# Reshaping a nanobody against a Rhodobacterales acetolactate synthase

The surface covered by this nanobody was formed mostly from strands and loops of its target, an acetolactate synthase from Rhodobacterales. It offered several aromatic side chains, interspersed with polar and charged groups.

Target sequence: MRDTLSFSVLAFAGLGLWAQPTLAAELPNLPSGLVPQLLEEFVEVKPDGIFTYARFRFVAPELSDNASLDYEALADDFLVLCEQYALPKLSDQPEPIDRVIISFSDRAIEFGLSDPDAIQFFEQFTLKSGACIWEQF

Starting nanobody: QVQLVESGGGLVQAGDSLRLSCAASGRTFSIYYLGWFRQAPGKERERVASINWYGSRTDYADSVKGRFTISRDNAKRTLYLQMNTLKPEDTAVYYCAAKDPDARIYWGQGTQVTVSS

The predicted pose of the binder on its target:
């Protein structure tokens, strides 16, 4: 019943809800135990004229409620996401990727805007021989 | 948005020291990765040093290791580069850079460092 609409794809405009099997890549279990949600992912080709970025932006509201989830607690999560989530998705990417950016925020923030009250963490990697190499800048 | 202003450049002799400063204005300074870059005439801009937003990790180009020290003072919203034992090949325009949580890079206008033999 919930999925009856077969919901016209074009008239999928908000009618009938059915669960399609999710085809979104499953997130790996993170070392910190954090369970983030993917806000968005995209490739940005040389916005600074230098690097092409693959960006993976996550939201985790529990960051605001749990001070023990600080940068040190999340440090290994970034590498796990880069190697087990981002790399597989980027293997078919036609553009060379210079930097992979993994970010967490306690709330959704539009890309390019800042929220001084948000709790945010991020890390960046270069890709070498099928591995993510931590890159400080 | 953040605005970055470098200072402390100038003309010095080989073997001298200089301290570059980068004053940041705008919102929260403490959430930025910070770095110093340089560009010599006819060459690409290269990373000299970087420091994470906690101050716990630093990285240096091989050509400056042991001679240059990056540091940050979040209370003063200032990034520093202590340059010791300067060499003629350190001659360049030095830029400070800040990278926000979306990894967007903001650049200063640069300060000239010239090292004569």
């Amino acid at each position: 019943m919930r999925d009856t609409l077969s919901f016209s794809v074009l008239a999928f405009a908000g009618l009938g809800l059915w669960a399609q099997p999710t085809l979104a890549a499953e997130l790996p279990n993170l070392p910190s135990g954090l369970v983030p949600q993917l806000l968005e992912e995209f490739v940005e080709v040389k916005p600074d004229g230098i690097f092409t970025y693959a960006r993976f932006r996550f939201v985790a509201p529990e960051l605001s409620d749990n001070a023990s989830l600080d940068y040190e607690a999340l440090a290994d999560d970034f590498l796990v996401l880069c190697e087990q989530y981002a790399l597989p998705k980027l293997s078919d990417q036609p553009e060379p990727i210079d930097r992979v950016i993994i970010s967490f925020s306690d709330r959704a923030i539009e890309f390019g805007l800042s929220d001084p009250d948000a709790i945010q963490f991020f890390e960046q990697f270069t890709l070498k021989s099928g591995a993510c190499i931590w890159e400080q800048f | 948005q953040v605005q970055l202003v470098e200072s402390g450049g100038g003309l010095v002799q080989a073997g001298d020291s200089l301290r570059l400063s980068c004053a940041a204005s705008g919102r929260t300074f403490s959430i930025y990765y910070l770095g110093w870059f340089r560009q010599a005439p006819g060459k690409e801009r290269e990373r000299v040093a970087s420091i994470n937003w906690y101050g716990s990790r630093t990285d240096y180009a091989d050509s400056v290791k042991g001679r240059f020290t990056i540091s940050r003072d979040n209370a003063k919203r200032t990034l520093y580069l202590q340059m010791n034992t300067l060499k003629p090949e350190d001659t360049a325009v030095y830029y400070c850079a800040a990278k926000d949580p979306d990894a967007r890079i903001y650049w200063g206008q640069g300060t000239q460092v010239t090292v004569s033999s």

Residues are numbered sequentially along each chain, not by an antibody scheme. All structures and outcomes came from structure prediction, and binding was never measured. In each round, one or more swaps were made in the template, the best binder so far, and the variant was compared with it.

## 1. G35W

G35W, in CDR1, was predicted to impair binding. The glycine had only grazed target F137, and with tryptophan no reliable binding arrangement emerged. There was probably too little room for an indole ring, and the swap was discarded.

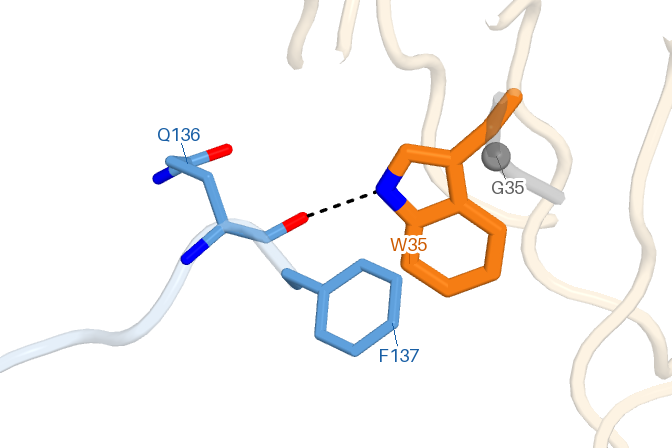
G35W near target Q136 and F137, with the old side chain gray, the new one orange and target residues blue. These views use one predicted model apiece and draw its polar contacts as dashes; a bond that most other predictions lack is treated as absent in the text.

## 2. D102R

With D102R, in CDR3, the nanobody was predicted to bind more weakly. The aspartate had formed a salt bridge with target R57, touched F111 and hydrogen-bonded with R55 and the G112 backbone. The variant could not be placed with confidence, perhaps because its new positive charge faced the target's arginines. The template was unchanged.

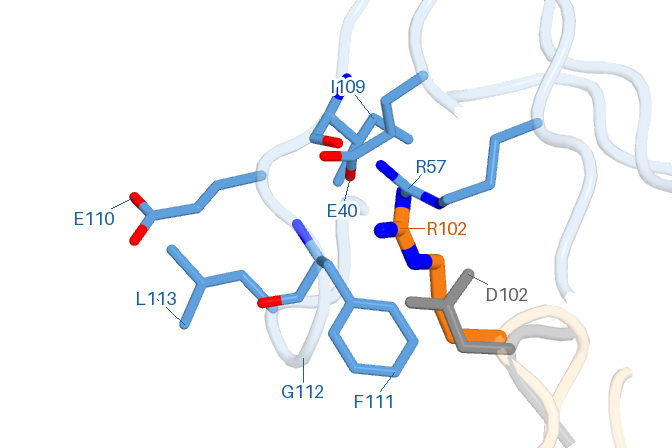
D102R, laid onto the earlier pose, with target E40, R57 and I109 to L113.

## 3. S50T/R57S/D59F

The modelled interface deteriorated with the CDR2 swaps S50T/R57S/D59F. The original residues had rested against target F137, W134 and Q136, respectively. The variant had no dependable pose, so the loss could not be traced to one swap, and all were dropped.

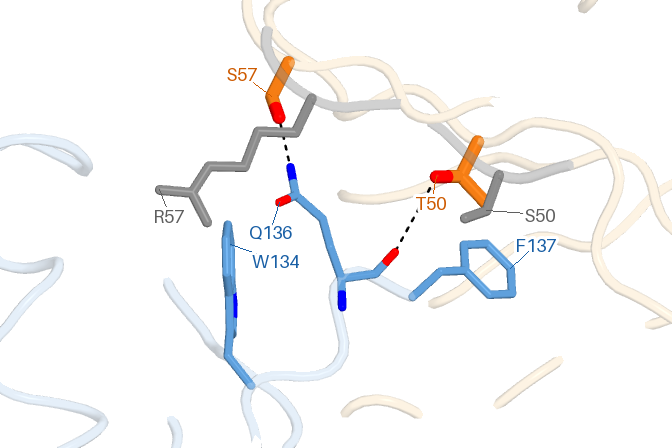
R57S and S50T beside target W134, Q136 and F137.

## 4. Y32Q

Y32Q, in CDR1, was predicted to improve binding. The tyrosine had made no lasting contact, whereas glutamine lay against target F122 and hydrogen-bonded to its backbone. A flexible amide plausibly suited the exposed backbone of this strand. Binder S50 also gained a hydrogen bond to target Q136, while binder W53 lost touch with target F121. The variant became the template.

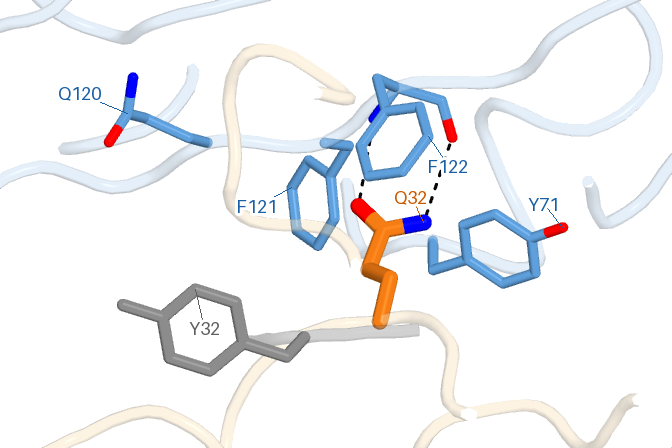
Y32Q with target Y71, Q120, F121 and F122.

## 5. D102F/A103V

The CDR3 pair D102F/A103V was predicted to boost binding greatly. Phenylalanine gave up the aspartate's backbone hydrogen bond to target R55 but covered both F111 and G112. Valine settled against target P47 and Y53, where alanine had merely brushed Y53 and R55. Binder Y33 moved from target F122 to Q124, bonding to its backbone. Burial of more nonpolar surface probably explained the gain, though the two contributions could not be separated. Both swaps were kept.

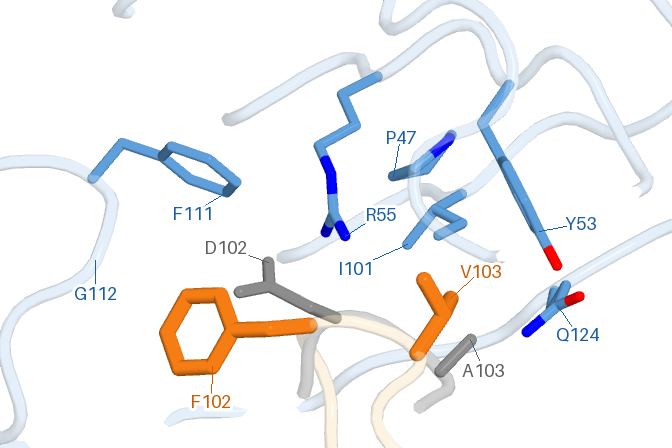
D102F/A103V, with the old binder laid onto the new pose, among target P47, Y53, R55, I101, F111, G112 and Q124.

## 6. V103F

V103F was predicted to destabilize the complex severely. The CDR3 side chain left target P47 and Y53 for I101, F122, E123 and Q124, and binder Y33 lost its hold on Q124. The ring was probably too large for the valine's niche and displaced a useful neighbor instead. Valine was retained.

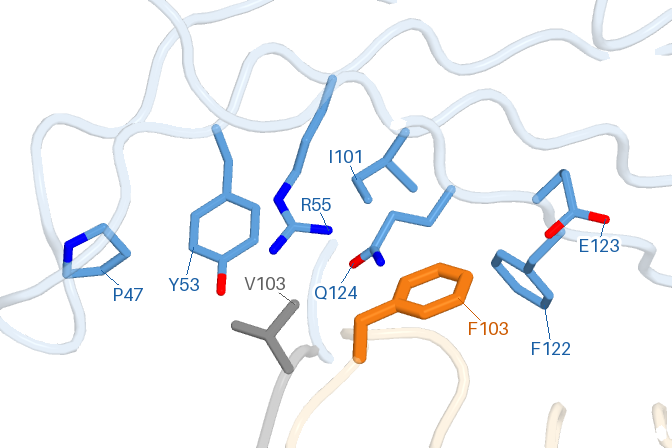
V103F with target P47, Y53, R55, I101 and F122 to Q124.

## 7. W53K/S56T/R104K

For W53K/S56T/R104K, spanning CDR2 and CDR3, binding was predicted to diminish sharply. Binder positions 53 and 104 made no persistent contact before or after. Threonine lost the serine's faint touch on target Y71, and binder D59 parted from target Q136. These small changes did not explain so large a decline. The template stood.

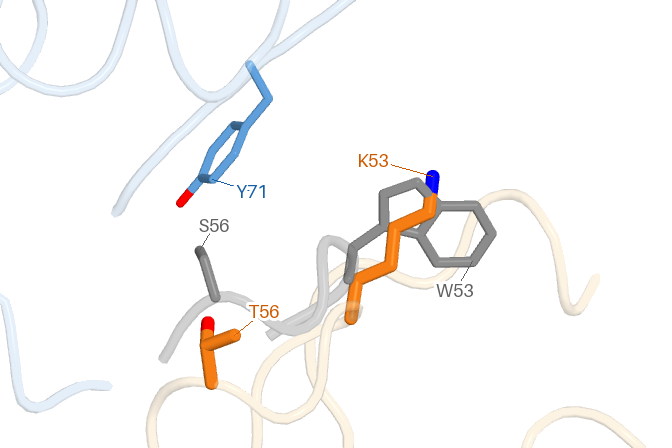
S56T and W53K near target Y71.

## 8. S50E/N52H/A97L

S50E/N52H/A97L, also in CDR2 and CDR3, was predicted to impair binding heavily. Binder S50 and A97 had both flanked target F137, with the serine bonded to the Q136 backbone, while binder N52 had skimmed target Y71 and E123. No credible pose remained. Larger side chains may have crowded F137, but none was tested alone, and the set was rejected.

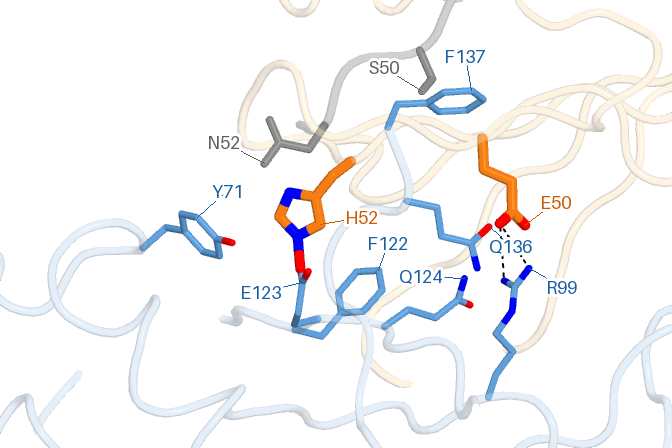
N52H and S50E with target Y71, R99, F122 to Q124, Q136 and F137.

## 9. Q32K/F102N/R104D

The modelled interface deteriorated markedly with Q32K/F102N/R104D. In CDR1, lysine still touched target F122 but lacked the glutamine's hydrogen bond. In CDR3, asparagine traded nonpolar contact for hydrogen bonds to target R57, Q120 and G112. The aspartate, replacing an unengaged arginine, paired with target R55 but approached the like-charged E44. The binder shifted, pulling its V103 off target P47 and Y53. The new polar bonds apparently could not offset these losses, and the template was kept.

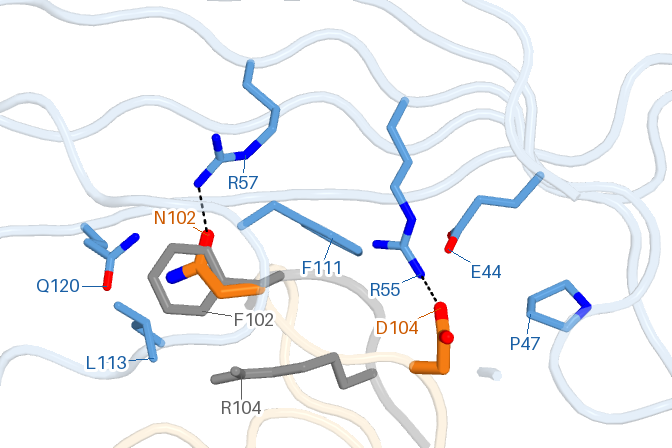
F102N and R104D, with the old binder laid onto the new pose, among target E44, P47, R55, R57, F111, L113 and Q120.

## 10. K99F

The CDR3 variant K99F was predicted to bind far more weakly. The lysine had lain against target F137, close to the positive charge of target R99. Although phenylalanine removed that potential repulsion, the variant's position became uncertain. A slender, flexible chain may have fitted where a rigid ring could not, and lysine stayed.

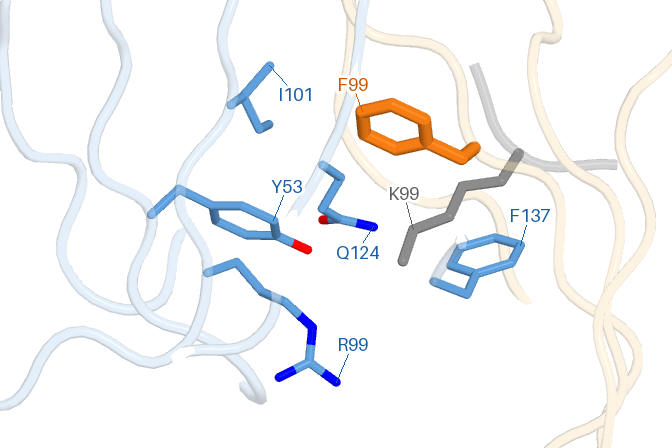
K99F with target Y53, R99, I101, Q124 and F137.

## 11. S56V/D59W/P101M

S56V/D59W/P101M was predicted to stabilize the complex. In CDR2, valine turned a marginal contact with target Y71 into a firm one and also reached E72, while tryptophan only skirted E135 and Q136. In CDR3, methionine preserved the proline's contact with target F122 and its backbone hydrogen bond to R55. The binder's framework R47 newly engaged target F137 and formed a salt bridge with E135, possibly helped by removal of the negative charge at binder position 59. No swap could be credited individually, and all three entered the template.

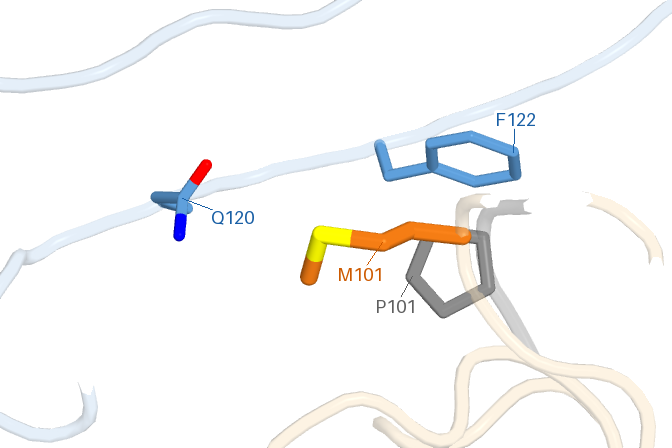
P101M beside target Q120 and F122.

## 12. Y54W/R57E

Binding was predicted to diminish steeply with Y54W/R57E, in CDR2. The tyrosine had contacted target Y71 and F121 and hydrogen-bonded to the F122 backbone, but tryptophan held none of these. The arginine had lain along target W134 and Q136, whereas glutamate scarcely reached Q136. The pose changed, detaching binder F29 and Q32 as well. Losing two supports together probably unseated the binder, and neither swap was kept.

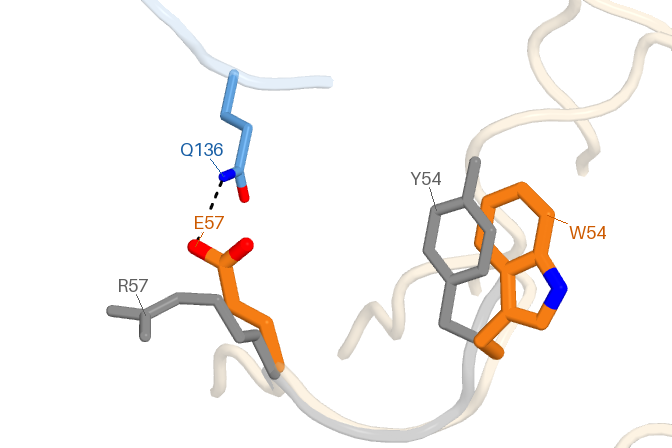
R57E and Y54W, with the old binder laid onto the new pose, near target Q136.

## 13. F29P/S50Y/Y54F

F29P/S50Y/Y54F was predicted to impair binding substantially. In CDR1, proline lost the contacts with target S114 and P116. In CDR2, the new tyrosine kept the serine's interactions and added others with target W134 and Q136, but binder R47 now approached the like-charged target R99. Phenylalanine at binder position 54 retained only target Y71, suggesting that the missing hydroxyl had secured the ring to the F122 backbone. Blame could not be apportioned, and the template stood.

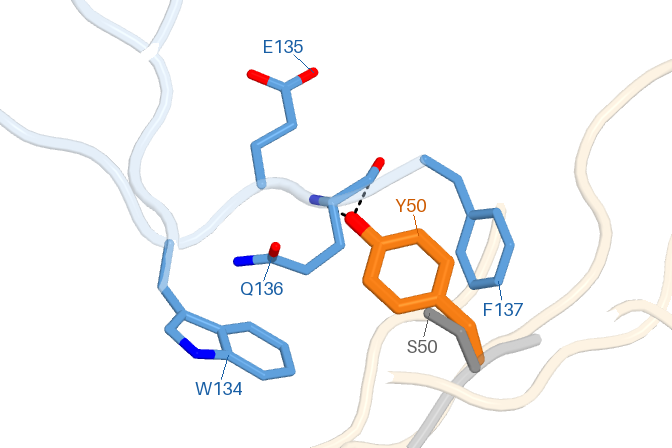
S50Y with target W134 to F137.

## 14. F29D

F29D left predicted binding essentially unchanged. This CDR1 aspartate only brushed target S114, where phenylalanine had met both S114 and P116. That contact therefore seemed dispensable, hinting that its loss was not the main problem in round 13. Phenylalanine was retained.

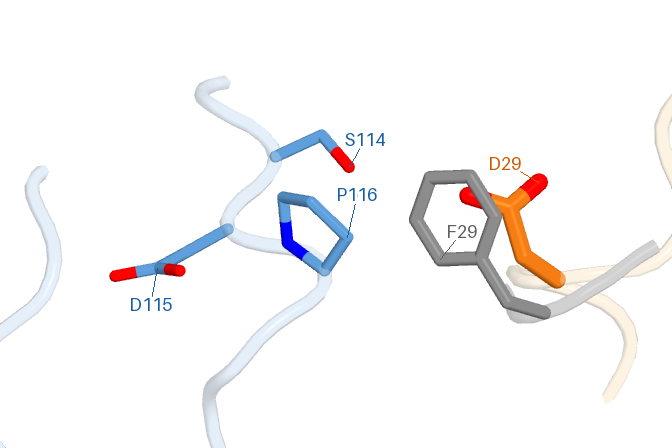
F29D near target S114, D115 and P116.

## 15. W53K

With W53K alone, the nanobody was predicted to bind more tightly. Neither CDR2 side chain contacted the target steadily, so the contacts gave no direct explanation. Elsewhere, binder S50 and W59 closed on target Q136, while binder V56 left target E72 and binder R47 lost a hydrogen bond to the E135 backbone. The decline in round 7 may thus have reflected the accompanying swaps or the earlier template. The swap was adopted.

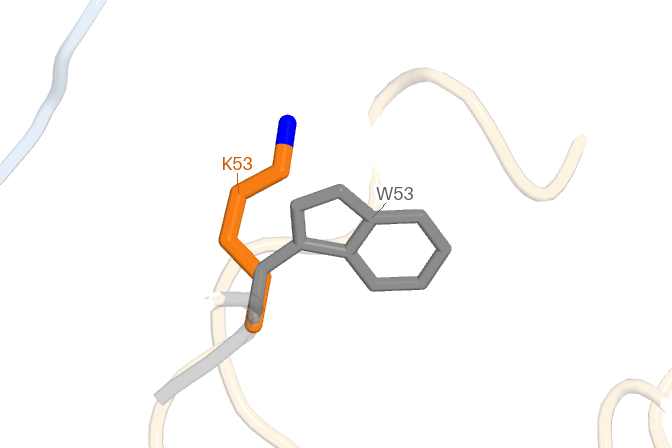
W53K, with no target residue close enough to be drawn.

## What the predictions favored

The best design carried Y32Q/W53K/S56V/D59W/P101M/D102F/A103V. Its interface was modelled with confidence, and it was predicted to bind far more tightly than the starting nanobody.

Final nanobody: QVQLVESGGGLVQAGDSLRLSCAASGRTFSIQYLGWFRQAPGKERERVASINKYGVRTWYADSVKGRFTISRDNAKRTLYLQMNTLKPEDTAVYYCAAKDMFVRIYWGQGTQVTVSS

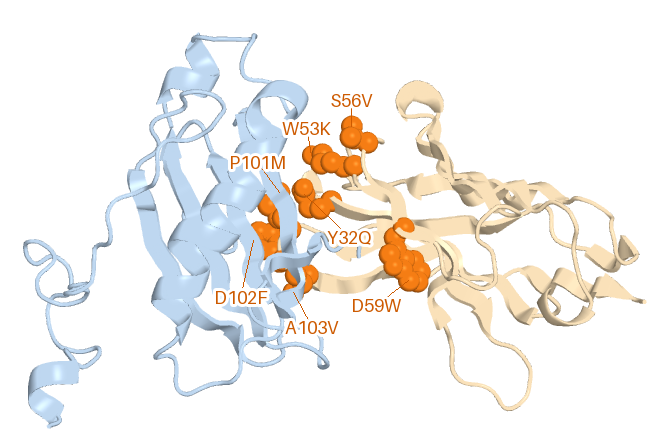
The final complex, with the target pale blue, the binder pale orange and side chains that differ from the start as orange spheres.

Target F137 formed the hub of the interface, surrounded by binder Y33, F37, R47, S50, A97, K99 and I105. Here the predictions favored glycine at binder position 35 and lysine at 99, and, less certainly, small residues at 50 and 97. Alongside, binder R47 paired with target E135, and binder R57 lay along target W134 and Q136.

Along target F121 to Q124, the models favored side chains able to both pack and hydrogen-bond, as binder Q32, Y33 and Y54 did. They also favored nonpolar residues matched to the available space: phenylalanine at binder position 102 over target F111 and G112, and valine at 103 against target P47 and Y53. Binder V56, beside target Y71, and M101, beside target F122, were supported only as part of a group.

The predictions argued against large rings at binder positions 35, 99 and 103, against arginine at 102, and against combinations that replaced binder Y54 or R57.